# Fitting a nanobody to an HTH hxlR-type protein

A serine on one helix of the target, an HTH hxlR-type domain-containing protein, sits in the grip of a nanobody's CDR3 loop. In the starting design, the loop hydrogen-bonds to it through the backbone and flanks it with hydrophobic side chains.

Target sequence: MDPCPVSRTAGVISGKWTILLVRDLAEGRSRFCELERSLAGISPRTLSLRLRALEEEGIVERQTFPEVPPRVEYALTSKGLDLLPIIEDMRAYGLRWLGDADDCMPADVPDAAAVAG

Starting nanobody: DVQLVESGGGLVQPGGSLRLSCAASGFTSSLDVMGWFRQAPGKEREFIGAISLAYDYPYYAVSEKGRFTISRDNSKNTLYLQMNSLRPEDTAVYYCAAFKKGVKYLITPSSYDYWGQGTLVTVSS

Predicted starting complex, target first:
């Protein structure tokens, strides 16, 4: 295994869907269909693979409840909980530098001195 | 070891607010997560929410979205549960709980190593 903890963490959250899936679990989505809807464009196969990978990493737990048909819910573990500050920093970076989330913000962009500094 | 003592429970009218406190003492540096559970008469203990002690970042049960807030004081030895818009179905004994380092399930009571004695909250007109 790579001894660098940043590199190992990057491996855990690699790909677009993995960290977004953690975000949506933290926002209260617990069912496969809820996650599929909130992650627009994800295939059911990709979602399943990502959830399994997060289970194997100890980030997500999968619980099966005895119903007909059985109900499955996903929740964060304590290890998963500690990714949430990282997600918040990603949001802040995206708002500052990647501008896509707000079409109404013409980036106040021409402030070249602020951008340089 | 670690002791948890809840306070702030009592009688409150529907629509009211109440803030519960949980004082943690002893070997608290060993703790990873603190959280709140409640138990209504005849029911199982129900997860309300938890907070990472490393980052002060809370996680809530879906059912409590928007009404309850978990926070800590500056000393980080006291956990709070702010409850707003209380309803009669919120009547329960409220428990503070904590667990030591390790990958554990947040919503599962058996993950928690330490429990307070509980504080009763009654929501009634």
């Amino acid at each position: 295994m790579d001894p660098c903890p940043v590199s190992r963490t990057a491996g855990v959250i690699s790909g677009k869907w993995t960290i977004l899936l953690v975000r949506d679990l933290a926002e209260g989505r617990s069912r496969f269909c809820e996650l599929e809807r909130s992650l627009a464009g994800i295939s059911p196969r990709t979602l399943s693979l990502r959830l399994r990978a997060l289970e194997e990493e100890g980030i997500v737990e999968r619980q099966t409840f005895p119903e007909v048909p059985p109900r499955v819910e996903y929740a964060l573990t304590s290890k998963g909980l500690d990714l949430l500050p990282i997600i918040e920093d990603m949001r802040a970076y995206g708002l500052r530098w990647l501008g896509d989330a707000d079409d109404c913000m013409p980036a106040d962009v021409p402030d070249a001195a602020a951008v340089a500094g | 070891d670690v002791q948890l003592v809840e306070s702030g429970g009592g009688l409150v009218q529907p629509g009211g607010s109440l803030r519960l406190s949980c004082a943690a003492s002893g070997f608290t540096s060993s703790l990873d997560v603190m959280g709140w559970f409640r138990q209504a008469p005849g029911k199982e203990r129900e997860f309300i929410g938890a907070i990472s002690l490393a980052y002060d970042y809370p996680y809530y049960a879906v059912s409590e979205k928007g009404r309850f807030t978990i926070s800590r004081d500056n000393s980080k030895n006291t956990l709070y549960l702010q409850m707003n818009s209380l309803r009669p179905e919120d009547t329960a004994v409220y428990y503070c709980a904590a667990f030591k380092k390790g990958v554990k399930y947040l919503i599962t009571p058996s993950s928690y190593d330490y429990w307070g004695q509980g504080t009763l909250v009654t929501v009634s007109s």

That serine is target S78. Numbering runs sequentially along each chain and follows no antibody scheme. Every structure and binding effect here is predicted by computation, not measured. Each mutant is made from and compared with the parent sequence, the best design up to that point.

## Y59M

Q: The binder's Y59, in CDR2, rests against target A26 and L76. What does methionine do there?

A: Predicted binding is about the same, and the parent sequence stays. M59 keeps target A26 but loses L76, while binder K65 gains a salt bridge to target E27. The loss and gain may offset each other.

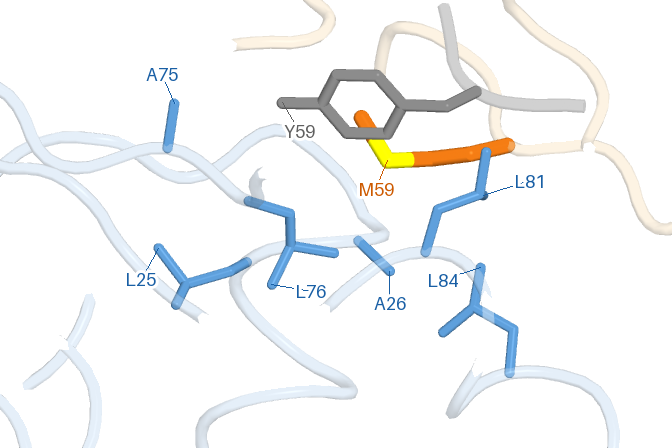
Y59M near target A26 and L76, with the old side chain gray, the new one orange and target residues blue. Each close-up shows one of several predicted models, with close polar atoms joined by dashes; the description keeps to bonds found in a majority of the models.

## Y57F/I107R

Q: Y57 in CDR2 lies on target L84 and P85, while I107 in CDR3 only grazes target E61, Q63 and A75. How do phenylalanine and arginine compare?

A: The pair is predicted to boost binding, and both replacements enter the parent sequence. F57 keeps the old contacts and adds target E88, and R107 settles against target A75. Closer packing at either position could be responsible.

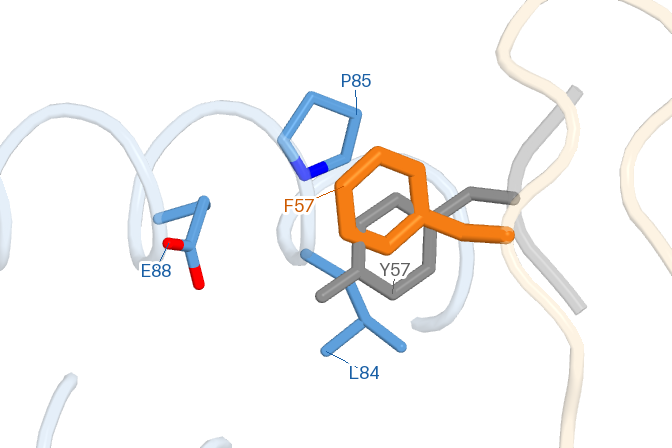
Y57F beside target L84, P85 and E88.

## V103Y/Y105S

Q: In CDR3, V103 touches target G58 and K79, and Y105 touches target E61 and T77. What if the first grows to tyrosine and the second shrinks to serine?

A: This mutant is a poorer predicted binder and is dropped. Y103 trades valine's packing for a backbone hydrogen bond to target S78, while binder K104 loses one to that serine. S105 hydrogen-bonds to target E61. The bulky ring at 103 may shift the loop, though this mutant alone cannot separate the replacements.

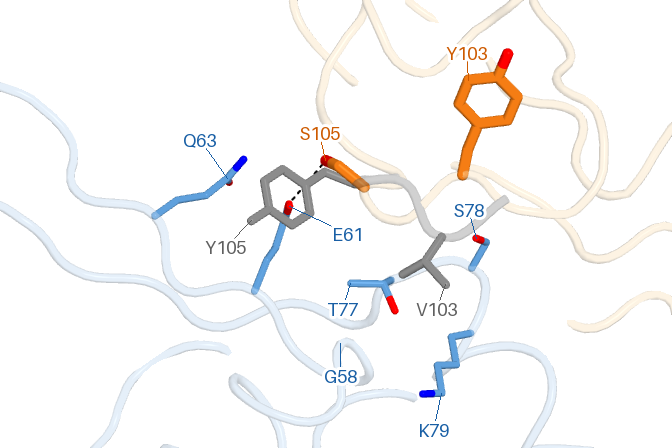
V103Y/Y105S among target G58, E61, T77, S78 and K79.

## D32L/V103P

Q: D32 in CDR1 sits near the like charge of target D82, and V103 leans on target G58 and K79. What comes of leucine and proline?

A: Together they are predicted to diminish binding, so neither is kept. The mutant has no reliable placement on the target from which to read contacts. Proline may constrain CDR3 enough to outweigh any relief of charge repulsion.

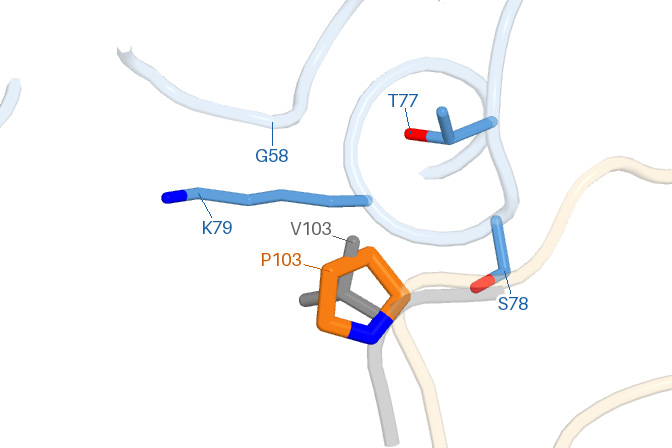
V103P with target G58, T77, S78 and K79.

## S52Y/Y59R

Q: S52 in CDR2 touches target L81 and hydrogen-bonds to target D82, while Y59 meets target A26 and L76. How do tyrosine at 52 and arginine at 59 fare?

A: The result is a far poorer predicted binder, and the parent sequence stands. No trustworthy pose emerges. Tyrosine may be too large for serine's space, and arginine would bring charge to a nonpolar patch.

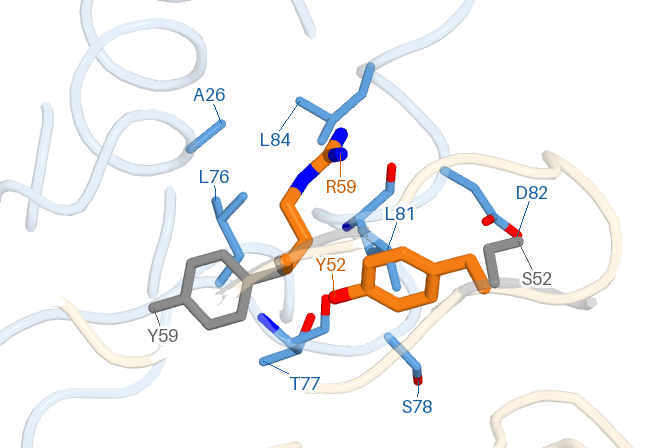
S52Y/Y59R laid onto the parent's pose, near target A26, L76, L81 and D82.

## Y55N/P58T

Q: In CDR2, Y55 covers target D82 and P85, and P58 just brushes target L84. What happens with asparagine and threonine?

A: This is a better predicted binder, and it becomes the parent sequence. N55 stays on target P85 and adds a hydrogen bond to target D82, while T58 lightly touches target L81 and L84. A compact, neutral amide plausibly suits the aspartate, but removing proline could also help the loop settle.

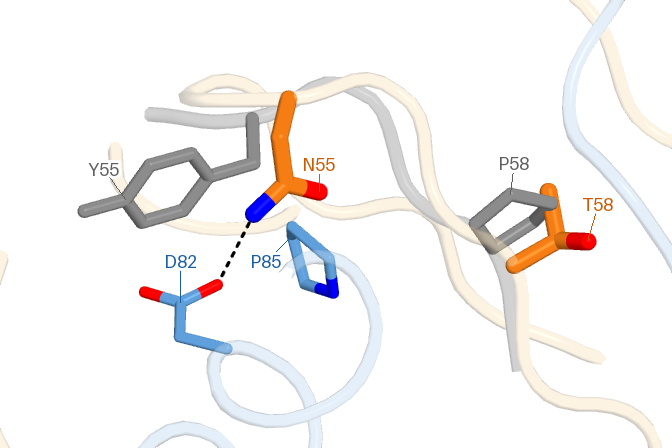
Y55N/P58T with target D82 and P85.

## S29D/K104G

Q: S29 in CDR1 has no lasting target contact, and K104 in CDR3 holds target S78 through backbone hydrogen bonds. What do aspartate and glycine change?

A: Predicted binding hardly moves, and the replacements are not adopted. D29 also makes no steady contact, and G104 keeps the bonds to target S78, although binder V103 slips off target G58. Position 104 seems to contribute mainly its backbone.

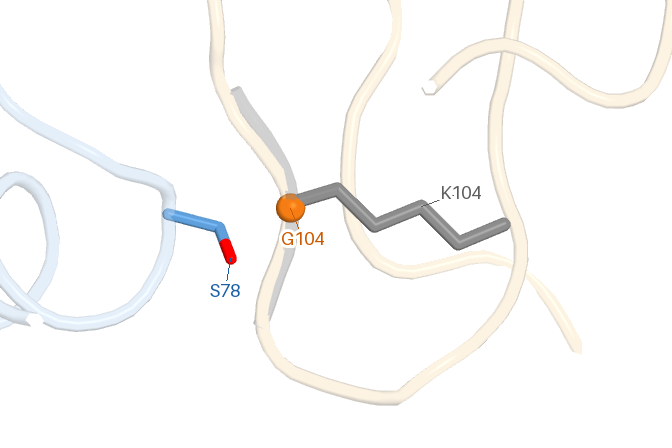
K104G next to target S78.

## F57Y/V103P

Q: The binder's F57 spans target L84, P85 and E88, and its V103 contacts target G58 and K79. What follows from restoring tyrosine at 57 with proline at 103?

A: The combination is predicted to diminish binding and is set aside. Y57 loses target E88, and P103 loses target G58. Binder Y59 also leaves target A75 and L76, and binder L106 leaves that same leucine. This suggests a wider shift, which either replacement might cause.

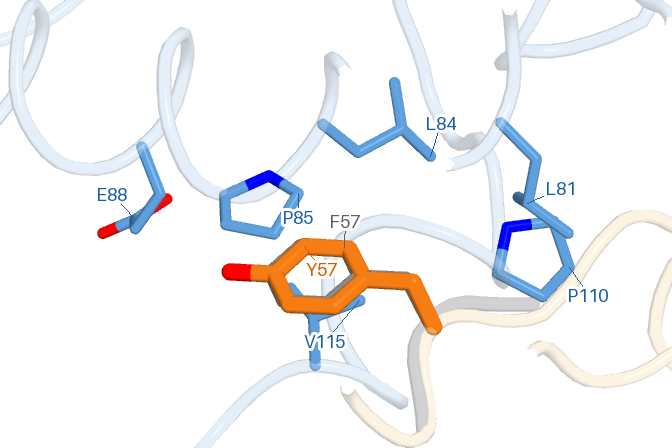
F57Y near target L81, L84, P85 and E88.

## Y59F/L106V

Q: The binder's Y59 now lies against target A26, A75 and L76, while L106 in CDR3 nestles among target L76, T77, S78 and L81. What is the effect of phenylalanine and valine?

A: They make a much poorer predicted binder, which is discarded. Its position on the target is uncertain. Losing a hydroxyl and shortening a leucine are small changes, but both occur around target L76 and may loosen the fit there.

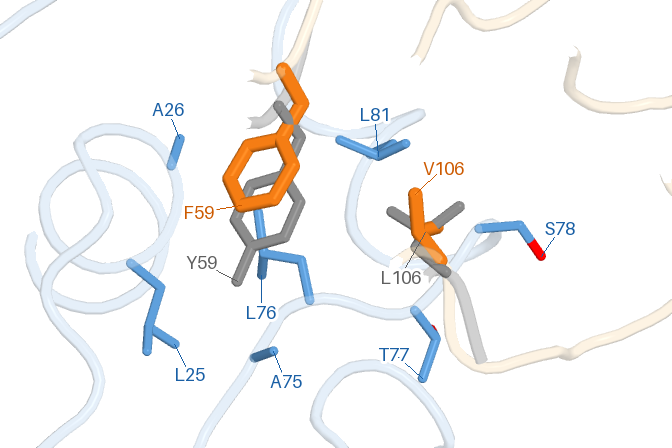
Y59F/L106V around target A26, A75, L76, S78 and L81.

## S52F/D56P

Q: In CDR2, S52 engages target L81 and D82, while D56 has no regular partner on the target. How about phenylalanine and proline?

A: These replacements are predicted to diminish binding sharply, and the parent sequence is unchanged. The model finds no convincing pose. Phenylalanine cannot make serine's side-chain hydrogen bond and may crowd the helix, while proline may distort the loop.

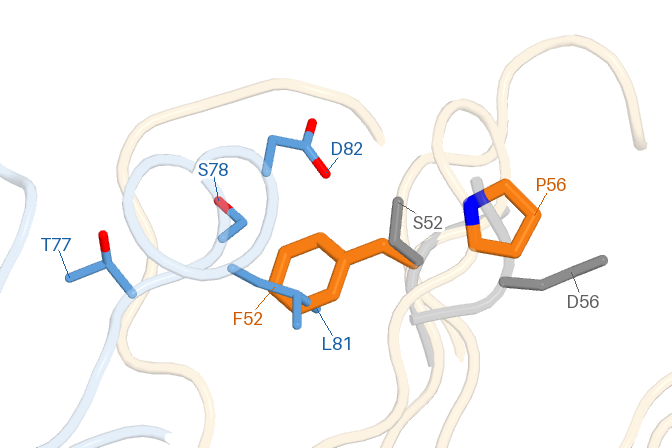
S52F/D56P laid onto the parent's pose, with target T77, S78, L81 and D82.

## F57P/L106P

Q: The binder's F57 covers target L84, P85 and E88, and its L106 meets target L76, T77, S78 and L81. What if both become proline?

A: A far poorer predicted binder results, and it goes no further. It cannot be placed with confidence. Proline probably removes useful hydrophobic surface while restricting the backbones of both loops.

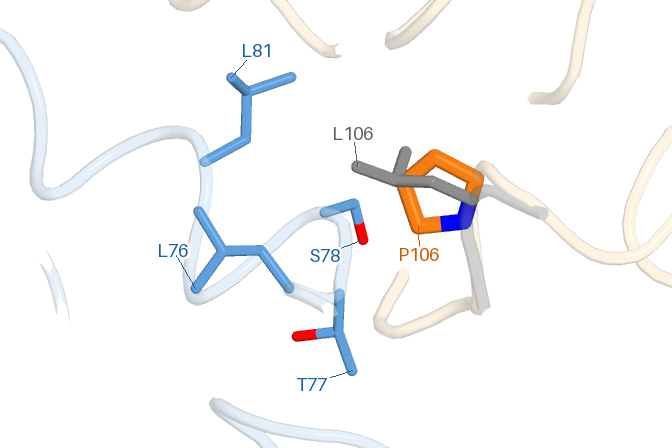
L106P laid onto the parent's pose, by target L76, T77, S78 and L81.

## S52N/K104H

Q: The binder's S52 sits against target L81 and bonds to target D82, and its K104 backbone bonds to target S78. How do asparagine and histidine perform?

A: The pair is predicted to diminish binding greatly and is not retained. Again there is no dependable pose. Since position 104 tolerates glycine, suspicion falls on 52, where even asparagine may be too big, though histidine could share the blame.

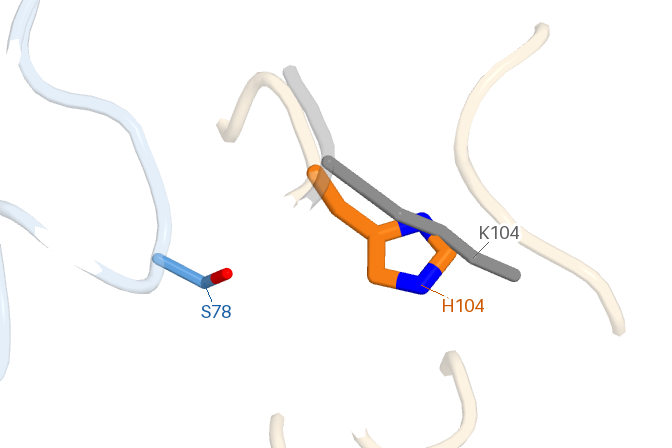
K104H beside target S78.

## N55K

Q: The binder's N55 hydrogen-bonds to target D82 and rests on target P85. What does lysine do next to that aspartate?

A: Lysine alone makes this a far poorer predicted binder, so N55 stays. K55 still touches target P85, but the hydrogen bond disappears and no salt bridge replaces it. The long side chain may carry its charge into the interface without finding a partner.

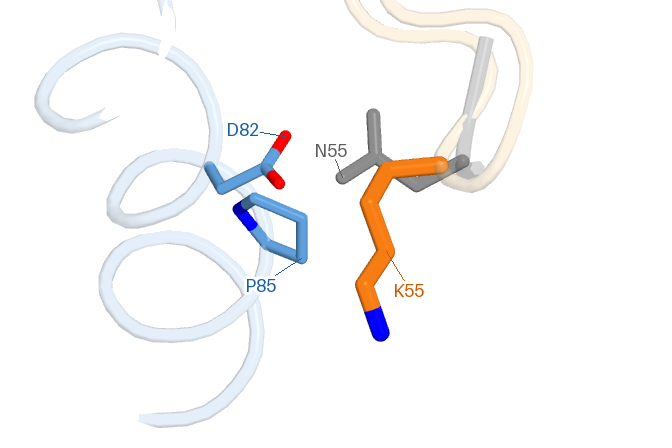
N55K with target D82 and P85.

## Y105S

Q: Y105 in CDR3 lies over target E61 and T77. What does serine do as the sole replacement?

A: It is predicted to boost binding and joins the parent sequence. S105 hydrogen-bonds to target E61, although binder L106 loses touch with target L76. A small hydrogen-bond donor appears to suit the glutamate better than a ring. In hindsight, V103Y is the likelier liability in V103Y/Y105S.

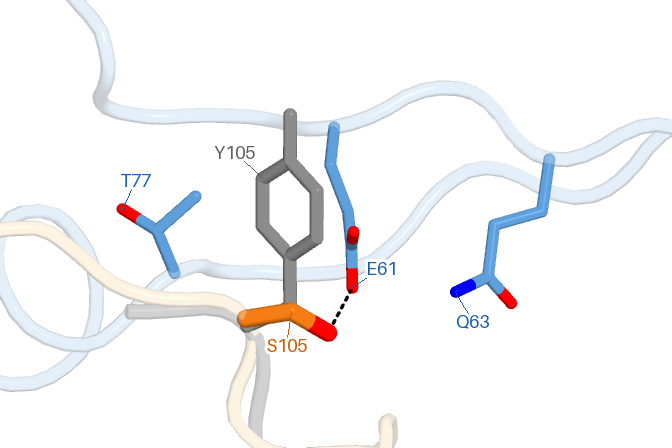
Y105S near target E61, Q63 and T77.

## N55H

Q: The binder's N55 still bonds to target D82 and contacts target P85. How does histidine compare?

A: Predicted binding is essentially level, and the parent sequence keeps asparagine. H55 retains target P85 without the bond to D82. That bond therefore seems dispensable, and being fairly compact and mostly uncharged may matter more.

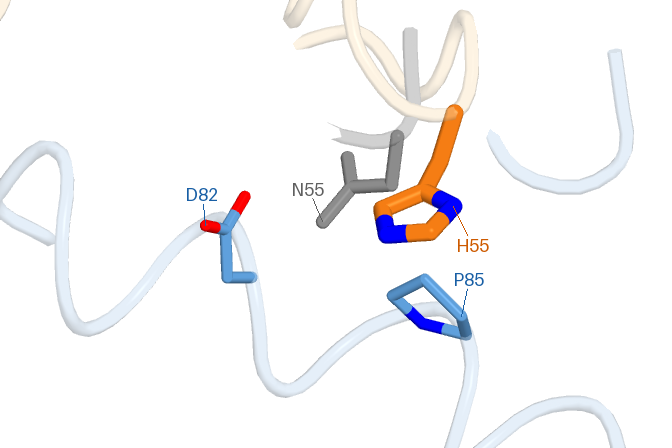
N55H alongside target D82 and P85.

## N55E/F99L

Q: N55 in CDR2 meets target D82 and P85, and F99 in CDR3 presses on target S78. What do glutamate and leucine bring?

A: They are predicted to diminish binding steeply, and neither is carried forward. E55 keeps only target P85, and L99 has no persistent contact. Repulsion from target D82 and lost packing on target S78 are both plausible causes.

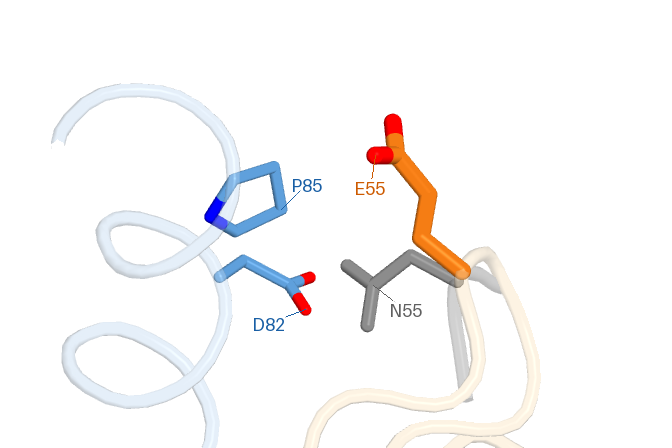
N55E next to target D82 and P85.

## F99G/R107S

Q: In CDR3, F99 touches target S78, while R107 now hydrogen-bonds to target Q63, forms a salt bridge with target E73 and lies on target A75. What happens with glycine and serine?

A: This mutant is a much poorer predicted binder, leaving the parent sequence in place. G99 makes no stable contact, and S107 only skims target Q63 and A75. Binder V103 leaves target G58 and K79 to bond with target S78, taking over the backbone-to-backbone bond from binder K104. Binder S105 gains a bond to target Q63. Removing both large side chains apparently rearranges the loop, and the new bonds do not compensate.

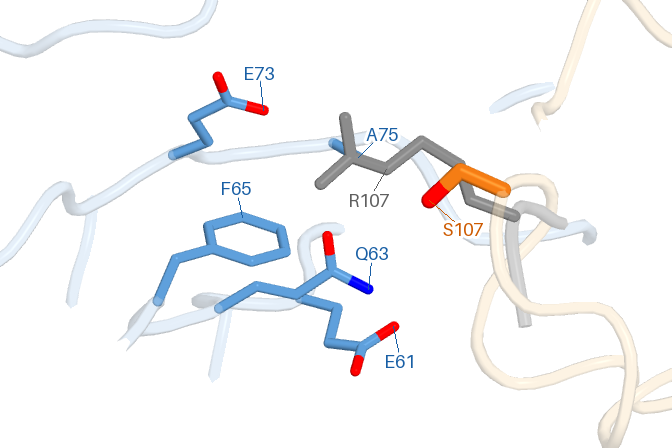
R107S among target E61, Q63, F65, E73 and A75.

## Y55N/Y57F/P58T/Y105S/I107R

The best design overall carries these five replacements. It is a far better predicted binder than the starting nanobody, with moderate confidence in its modelled interface.

Final nanobody: DVQLVESGGGLVQPGGSLRLSCAASGFTSSLDVMGWFRQAPGKEREFIGAISLANDFTYYAVSEKGRFTISRDNSKNTLYLQMNSLRPEDTAVYYCAAFKKGVKSLRTPSSYDYWGQGTLVTVSS

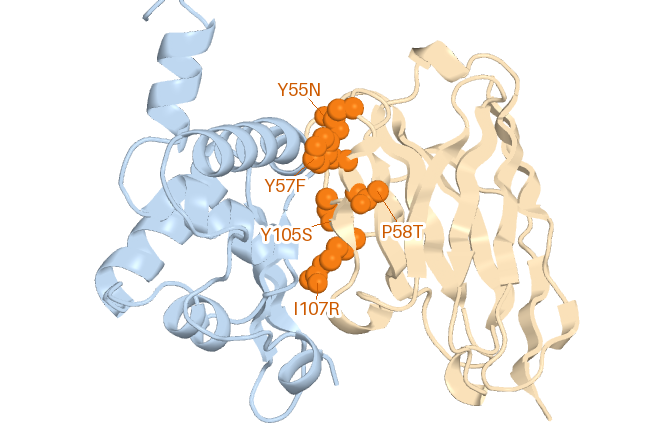
The final complex, with the target pale blue, the binder pale orange and side chains that differ from the start as orange spheres.

## What this target wants from a binder

Around target S78, the predictions favor a CDR3 that hydrogen-bonds through the backbone at binder positions 102 and 104, with hydrophobic F99, V103 and L106 packed nearby. Toward the target's strands they favor polar partners: a small donor at binder 105 for target E61, and arginine at binder 107 for target Q63 and E73.

In CDR2, the predictions favor a small serine at 52 and a compact, neutral residue at 55 beside target D82. Aromatic rings supply the packing, with F57 over target L84, P85 and E88, and Y59 against target A26, A75 and L76.

On the binder, they argue against larger residues at 52, long charged ones at 55, tyrosine or proline at 103, and trimming F99, L106 or R107. Most of these warnings come from paired replacements, so individual blame is uncertain. The clearest single-position lessons are the predicted gain from Y105S and the large predicted loss from N55K.